A methionine on a helix of the target, an RNA polymerase sigma subunit, offers its flexible, nonpolar side chain to two loops of a nanobody (VHH) at once. Around it lies a patch of other hydrophobic side chains, bordered by glutamates. All the complex structures described here are predictions, and every effect on binding is computed from their interfaces rather than measured.

The target's sequence is: MLNKIRKQKIGDKEYSFKMTNRTIRKIDEKYGNYGSVIYGLMEGQQFYTNALRLVSMCCVDKEKVLINKEENTYEEKIKEWDIEELENVITGQQYQEITNLAVELYIDYMGLNKNNEEETKNKEAKKEKN

The starting nanobody's sequence is: QVQLVETGGGLVQPGGSLRLSCAASGFAFRFFNMGWARQVPGKGLEWVSRIKSDGTTDYQDSVKGRFTISRDNAKSTVYLQMNSLKPEDTAVYYCAKFKFGTPTIPSLWGQGTQVTVSS

Co-folded model of the target and the binder:
């Protein structure tokens, strides 16, 4: 798993993102099936929606959340978005940037860059039936 | 929706040139291997050229030196520059997206564009 933090502006504010094992659990809990989100992202079923779903659970920034108004008590929680919240604040340009970010976060998490190098070495033997 | 739309086919005389374009949408184009295949009349589908996400390319022997595949990630577009065209290059040319992480398993095809090389 790559230890890389990626930056992305959402509306007027910049946030930090990394896909982690927590991301998988959060997606399973909220959307029911992590595998379907990844398949849709990578193979184009509900591509834009699934890009938002993944990125919405990949933020590593924390925010203070009021948990007891009478005691003025706050808890730090990792930032997450509802999809509608994201849709309302991002520009079309940011939406395109988020689709690329989602795939980059997944690739970083899975360590897949190494496999591309191995496939390059094997391309000369590819003349088979397909 | 994931889509590949080919343009640039047509009728051209032997020795002529054409440039095919394949506009992609609905997936993160720059991370995927792409390719061109062709259907020659009376024959099966054959690979013509492939371009990996890192920009490395390969070509069928019969087109090496004449055809050049390229990609523009900012425009989500794959190109096939075809020079010194011959009658045997006559075919329907299809753009393909490969499944993530492999240059060998197509997951999406375009609808094709006709290239006819004839006097």
């Amino acid at each position: 798993m790559l230890n890389k933090i990626r930056k992305q502006k959402i509306g007027d504010k910049e946030y930090s993102f990394k896909m982690t094992n927590r991301t998988i659990r959060k997606i399973d809990e909220k959307y029911g099936n992590y595998g379907s989100v990844i398949y849709g992202l990578m193979e184009g079923q509900q591509f834009y929606t699934n890009a938002l779903r993944l990125v919405s659970m990949c933020c590593v920034d924390k925010e203070k959340v009021l948990i007891n108004k009478e005691e003025n008590t706050y808890e730090e929680k990792i930032k997450e978005w509802d999809i509608e919240e994201l849709e309302n604040v991002i520009t079309g340009q940011q939406y395109q940037e988020i689709t690329n970010l989602a795939v980059e976060l997944y690739i970083d998490y899975m360590g897949l860059n190494k496999n591309n190098e191995e496939e390059t070495k094997n391309k000369e033997a590819k003349k088979e039936k397909n | 929706q994931v889509q590949l739309v080919e343009t640039g086919g047509g009728l051209v005389q032997p020795g002529g040139s054409l440039r095919l374009s394949c506009a992609a949408s609905g997936f993160a184009f720059r991370f995927f291997n792409m390719g061109w295949a062709r259907q020659v009349p009376g024959k099966g589908l054959e690979w013509v050229s492939r371009i990996k996400s890192d920009g490395t390319t390969d070509y069928q022997d019969s087109v090496k030196g004449r055809f050049t595949i390229s990609r523009d990630n900012a425009k989500s577009t794959v190109y096939l520059q075809m020079n010194s065209l011959k009658p045997e290059d006559t075919a329907v040319y299809y753009c393909a997206k490969f499944k993530f992480g492999t240059p060998t398993i197509p997951s999406l095809w375009g609808q094709g564009t006709q290239v006819t090389v004839s006097s």

Residues are numbered sequentially along each chain, with no antibody numbering scheme. In the starting design, the binder's F32 in CDR1 and F100 in CDR3 meet that methionine, M42, while its A28 and F31 lie against the target's V103 and nearby residues. The binder's R30 and K97 form salt bridges with the target's E104 and E43, respectively. Each candidate makes one substitution in the reference, the best design up to that point, and is compared with it.

What happens when F31L replaces an aromatic ring in CDR1 with a branched aliphatic side chain?

The candidate is a poorer predicted binder, and the reference stays. The binder's F31 rests against N100, V103, E104 and I107 along a target helix, whereas the leucine variant cannot be placed reliably on the target. Leucine is also hydrophobic, so the size and flat shape of the ring probably matter.

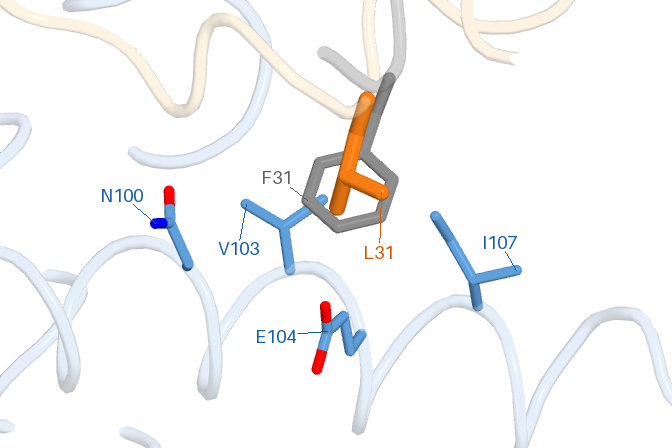
F31L is shown with the old side chain in gray, the new one in orange, and the target's N100, V103, E104 and I107 in blue. The close-ups each come from a single predicted structure, whose polar contacts are dashed; some don't hold up in repeat predictions, and the text doesn't count them.

How does G26M, which gives a side chain to a glycine position in CDR1, change the design?

The predicted effect is strongly positive, and this candidate becomes the reference. Glycine only grazes the target's G44 and F47, while methionine lies against its Y48. The nanobody also shifts, and its K97 gains a hydrogen bond to the backbone of the target's M42. Methionine pairs well with aromatic rings, but the benefit could come from that contact, the new pose or both.

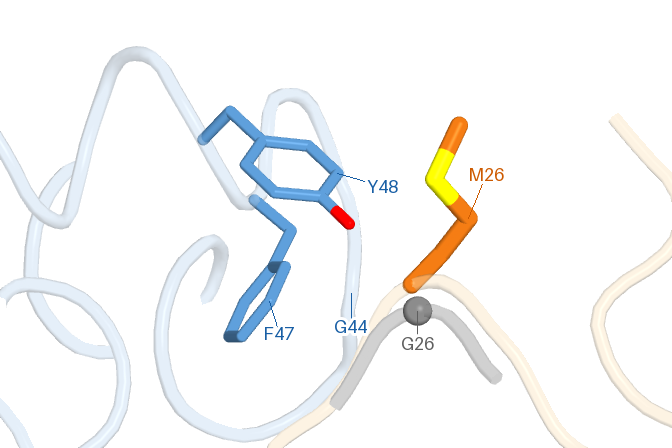
G26M is shown beside the target's G44, F47 and Y48.

Does it matter if R30K exchanges one positive side chain in CDR1 for another?

It does: the candidate is a better predicted binder, so K30 joins M26 in the reference. Arginine forms a salt bridge with the target's E104, whereas lysine, in an adjusted pose, rests against its N100. The slimmer side chain may fit more easily beside this helix, though the contacts alone do not explain why giving up a salt bridge helps.

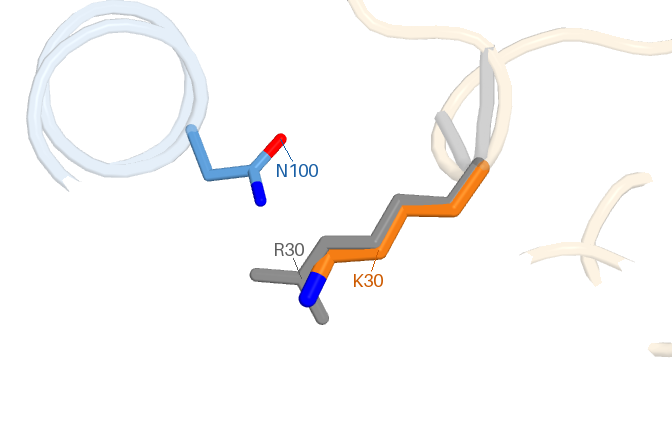
R30K is shown near the target's N100, with the old binder laid onto the new pose.

What follows from T102Q, which puts a longer polar side chain in CDR3?

The predicted effect is about neutral, and threonine stays. In the reference, the binder's T102 touches the target's N122 and forms a hydrogen bond with it. With glutamine the pose moves and the side chain finds no consistent partner, which suggests that the N122 contact contributes little.

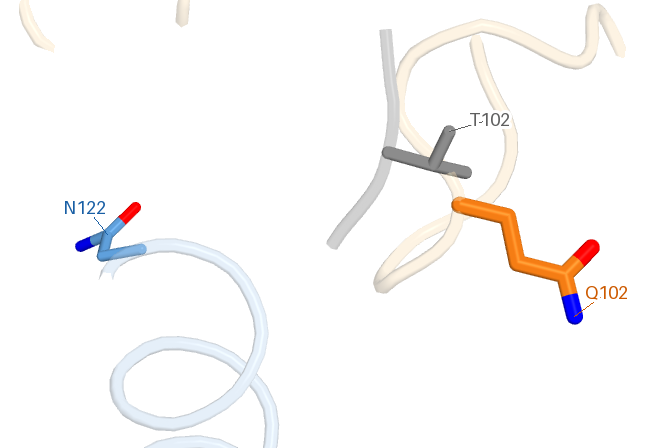
T102Q is shown with the target's N122.

How does the design respond when F31Y adds a hydroxyl to this CDR1 ring?

It becomes a far poorer predicted binder, so F31 is kept. Tyrosine still meets the target's V103, E104 and I107, and even forms a hydrogen bond with E104, but it loses N100. As the pose changes, the binder's K30 also leaves N100, and its K97 loses the bond to the backbone of the target's M42.

The binder's V2 and M26 regain contacts that the reference no longer makes, with the target's G44 and Y48 respectively, but these do not compensate. Making room for the hydroxyl seems to disturb the wider interface.

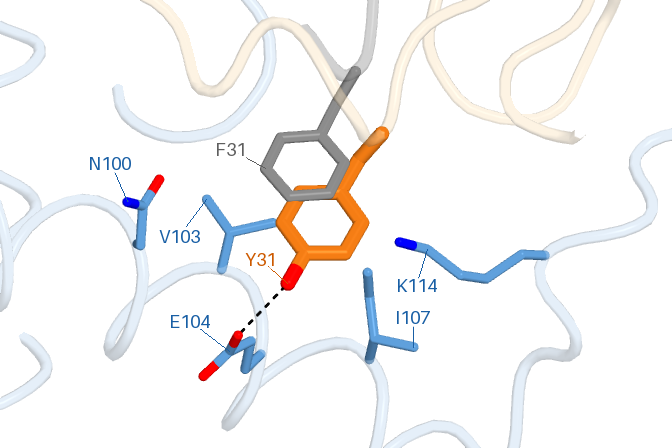
F31Y is shown among the target's N100, V103, E104, I107 and K114.

What does removing a negative charge from CDR2 with D58Q do?

Predicted binding is about the same, and the reference is unchanged. The pose shifts, but neither aspartate nor glutamine keeps up a contact with the target. The charge is probably too far from the site's glutamates to matter.

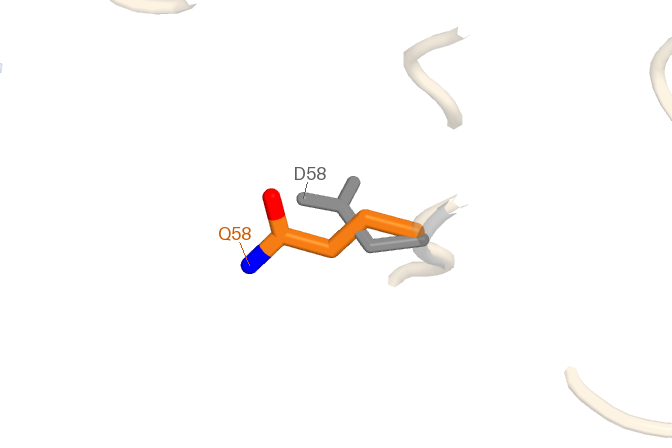
D58Q is shown with the old binder laid onto the new pose and no target residue close enough to draw.

What if T102S trims a methyl group from the CDR3 threonine while keeping its hydroxyl?

The predicted effect is negligible, and the substitution is not carried forward. Serine could in principle preserve threonine's hydrogen bond to the target's N122, yet in the altered pose it makes no lasting contact. Once more, that bond appears dispensable.

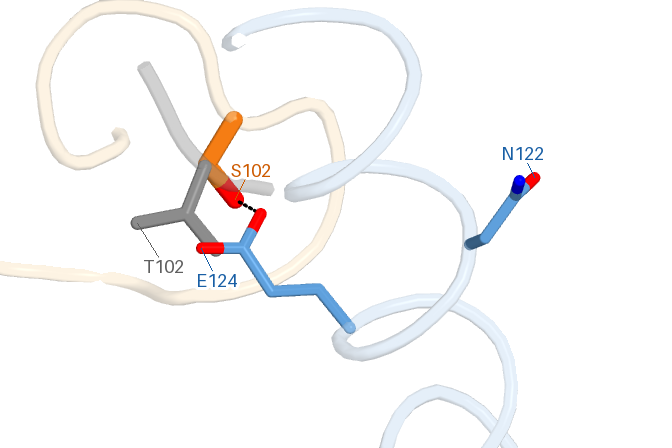
T102S is shown near the target's N122 and E124.

How does F32Y, a change from phenylalanine to tyrosine in CDR1, fare?

Its predicted effect is strongly negative, and F32 remains. Both rings lie against the target's M42, and tyrosine adds a hydrogen bond to that residue's backbone. The pose shifts, bringing the binder's M26 against the target's Y48 as well. These added contacts do not account for the result. One possibility is that stripping water from the hydroxyl and fitting it in costs more than the new bond returns.

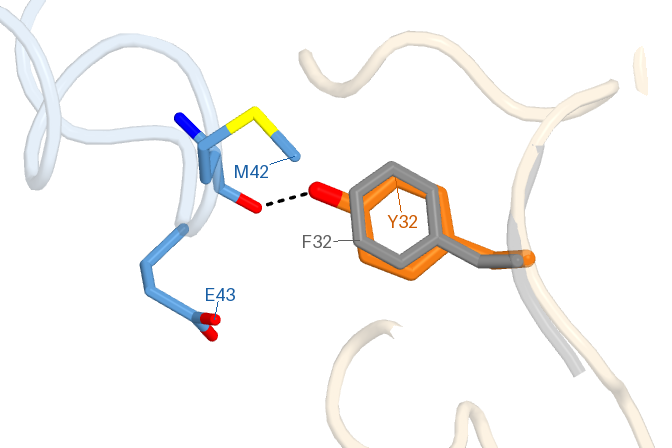
F32Y is shown beside the target's M42 and E43.

What happens when F32E places a carboxylate at the same position?

The candidate is a much poorer predicted binder and is set aside. Phenylalanine covers the target's M42, but the glutamate variant has no dependable pose from which to read contacts. A charged group is probably a poor partner for methionine, and the target's neighboring E43 may repel it.

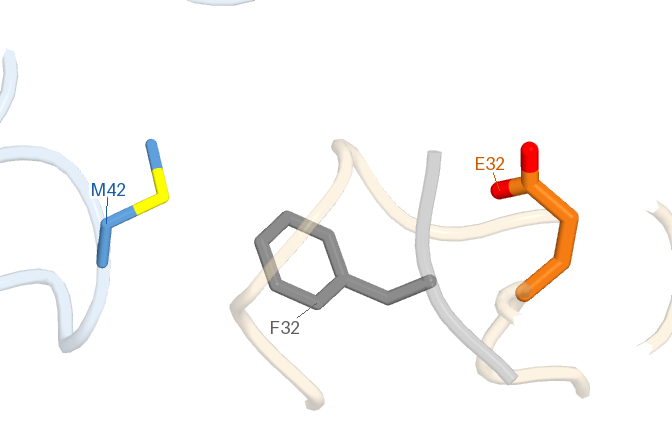
F32E is shown with the target's M42.

What comes of T102L, which makes this CDR3 position hydrophobic?

The candidate is about level with the reference in predicted binding, so T102 stays. The nanobody shifts, and leucine gives up the contact and hydrogen bond with the target's N122 without settling against anything else. Since glutamine, serine and leucine all behave alike, this position seems to demand no particular chemistry.

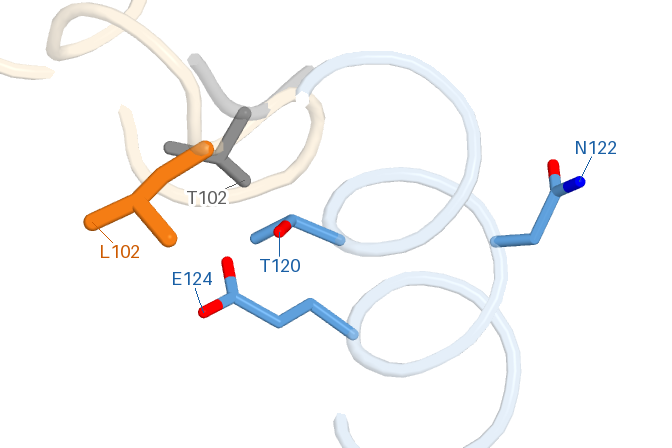
T102L is shown near the target's T120, N122 and E124.

How does F31Q, which swaps a CDR1 ring for a polar amide, affect the design?

The predicted effect is large and negative, and the reference keeps F31. No trustworthy pose emerges to replace the one in which phenylalanine spans the target's N100, V103, E104 and I107. An amide might suit the polar members of that group, but it presumably cannot cover the valine and isoleucine as a ring does.

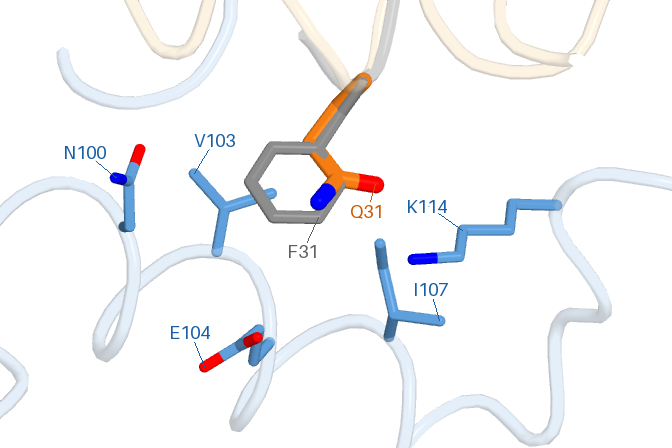
F31Q is shown with the target's N100, V103, E104, I107 and K114, with the variant laid onto the earlier design's pose.

What is the result of T57V, which replaces a hydroxyl with a methyl group in CDR2?

There is essentially no predicted effect, and the reference stands. Although the pose moves, neither of these similarly shaped side chains engages the target consistently. As with the binder's adjacent D58, the position seems to lie outside the working interface.

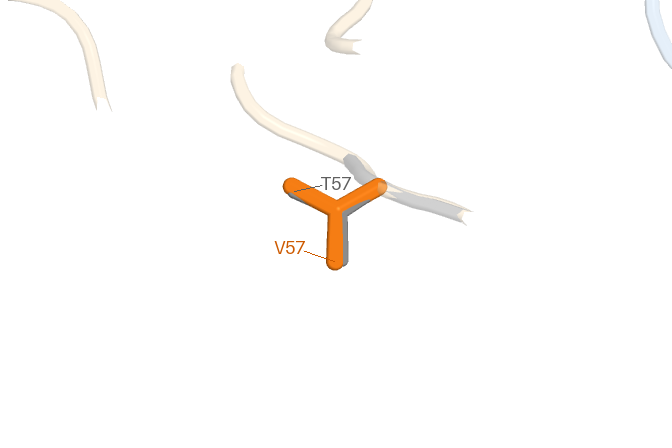
T57V is shown with the old binder laid onto the new pose and no target residue near enough to appear.

What happens when F100L replaces an aromatic ring in CDR3 with a branched aliphatic side chain?

The candidate is a better predicted binder and becomes the reference, now carrying M26, K30 and L100. Phenylalanine touches the target's M42, I107 and L112. In a shifted pose, leucine keeps those partners and also reaches V103 and Y106. Its smaller, branched shape probably settles further in among these helical side chains. The same exchange has a negative predicted effect at binder position 31, so local shape appears to matter as well as hydrophobicity.

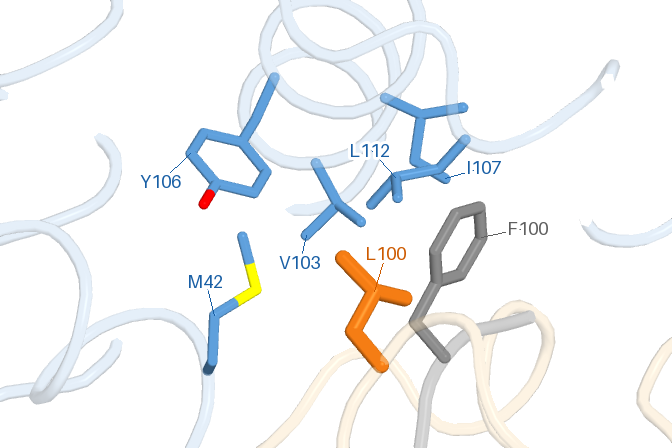
F100L is shown among the target's M42, V103, Y106, I107 and L112.

How does an aliphatic side chain fare in CDR1 when introduced by F32I?

This makes a far poorer predicted binder, and F32 is retained. With the ring that lies against the target's M42 gone, the nanobody's placement becomes uncertain. Isoleucine is nonpolar but branches close to the backbone and has no flat face. Together with the tyrosine and glutamate results, this suggests that the position needs both the shape of a ring and the absence of a polar group.

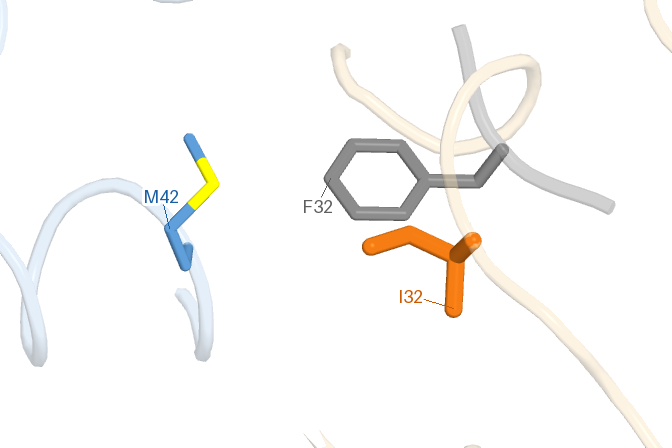
F32I is shown next to the target's M42.

What does F27R do by bringing a long, positively charged side chain into CDR1?

The predicted effect is strongly negative, so the reference keeps F27. This phenylalanine only brushes the target's M42 and F47, yet the arginine variant has no reliable pose. Such light contacts do not explain so large a loss. In antibody domains this residue often tucks inward to support CDR1, so arginine may unsettle the loop that presents F31 and F32.

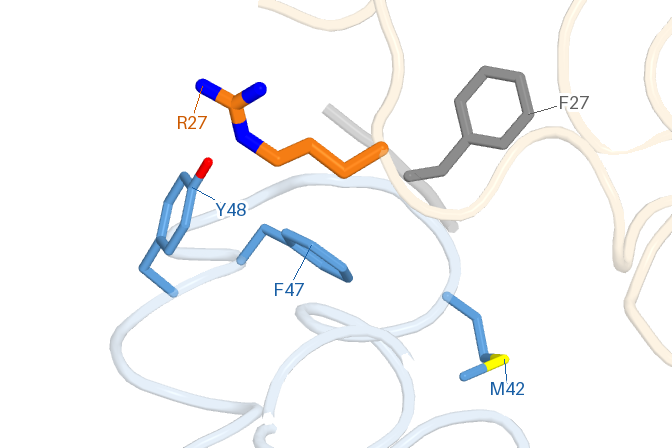
F27R is shown with the target's M42, F47 and Y48.

What if F31S leaves only a small polar side chain at this CDR1 position?

The candidate is a much poorer predicted binder and is not kept. Its position on the target is unresolved, and serine is probably too short and polar to cover the target's N100, V103, E104 and I107 as phenylalanine does. Of the replacements at this position, nonpolar leucine costs less against its reference than tyrosine, glutamine or serine, consistent with a need for a broad, wholly nonpolar side chain.

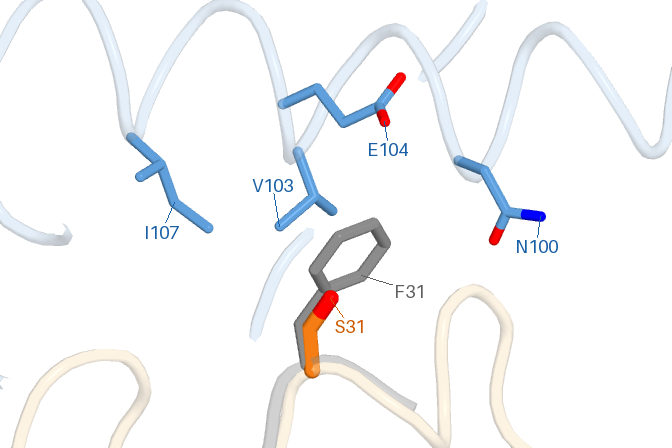
F31S is shown with the target's N100, V103, E104 and I107, with the variant laid onto the earlier design's pose.

Does it matter if K99R exchanges one positive side chain in CDR3 for another?

Hardly: the predicted effect is about neutral, and K99 stays. Lysine has no regular partner on the target, and arginine, after a shift in pose, only skims its E43. The opposite charges apparently meet too loosely to add anything.

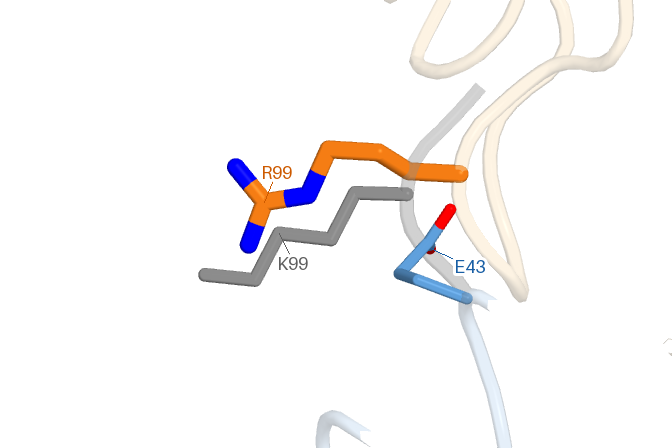
K99R is shown near the target's E43.

The best design overall combines G26M, R30K and F100L. It is a far better predicted binder than the start, and its interface is modelled with confidence.

Its sequence is: QVQLVETGGGLVQPGGSLRLSCAASMFAFKFFNMGWARQVPGKGLEWVSRIKSDGTTDYQDSVKGRFTISRDNAKSTVYLQMNSLKPEDTAVYYCAKFKLGTPTIPSLWGQGTQVTVSS

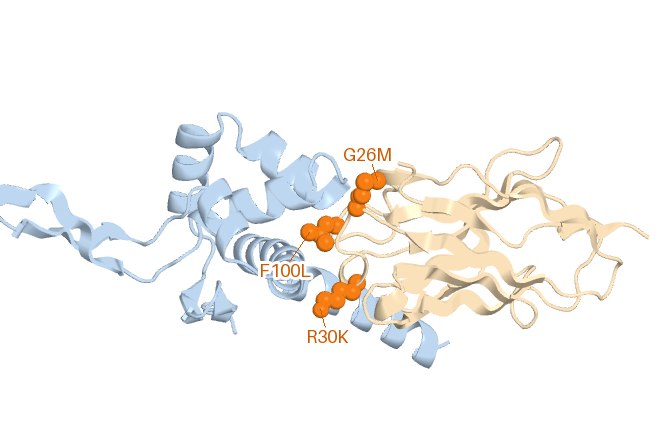
The whole final complex is shown with the target in pale blue, the binder in pale orange and the side chains that differ from the start as orange spheres.

Against this target, the predictions favor a closely fitted nonpolar center. They call for phenylalanine at binder position 31, across the target's N100, V103, E104 and I107, and another at position 32, against its M42. At binder position 100 they prefer leucine to phenylalanine, nestled among the target's M42, V103, Y106, I107 and L112. Elsewhere in CDR1 they favor methionine over glycine at 26, although its contact with the target's Y48 does not persist in the final model, along with phenylalanine over arginine at 27 and lysine over arginine at 30.

Around that center, the binder's A28 lies against the target's F47 and V103. The target's E43 takes a salt bridge from the binder's K97, a hydrogen bond from S107 and a backbone hydrogen bond from Q3. The binder's K97 also bonds to the backbone of M42, and its K52 to the target's T120. No substitution tests these binder residues, so their individual worth is uncertain.

The substitutions tried at binder positions 57, 58, 99 and 102 make little predicted difference. What the predictions argue against is putting arginine at 27, removing the rings at 31 and 32, or giving either of those rings a hydroxyl, even when it brings a new hydrogen bond.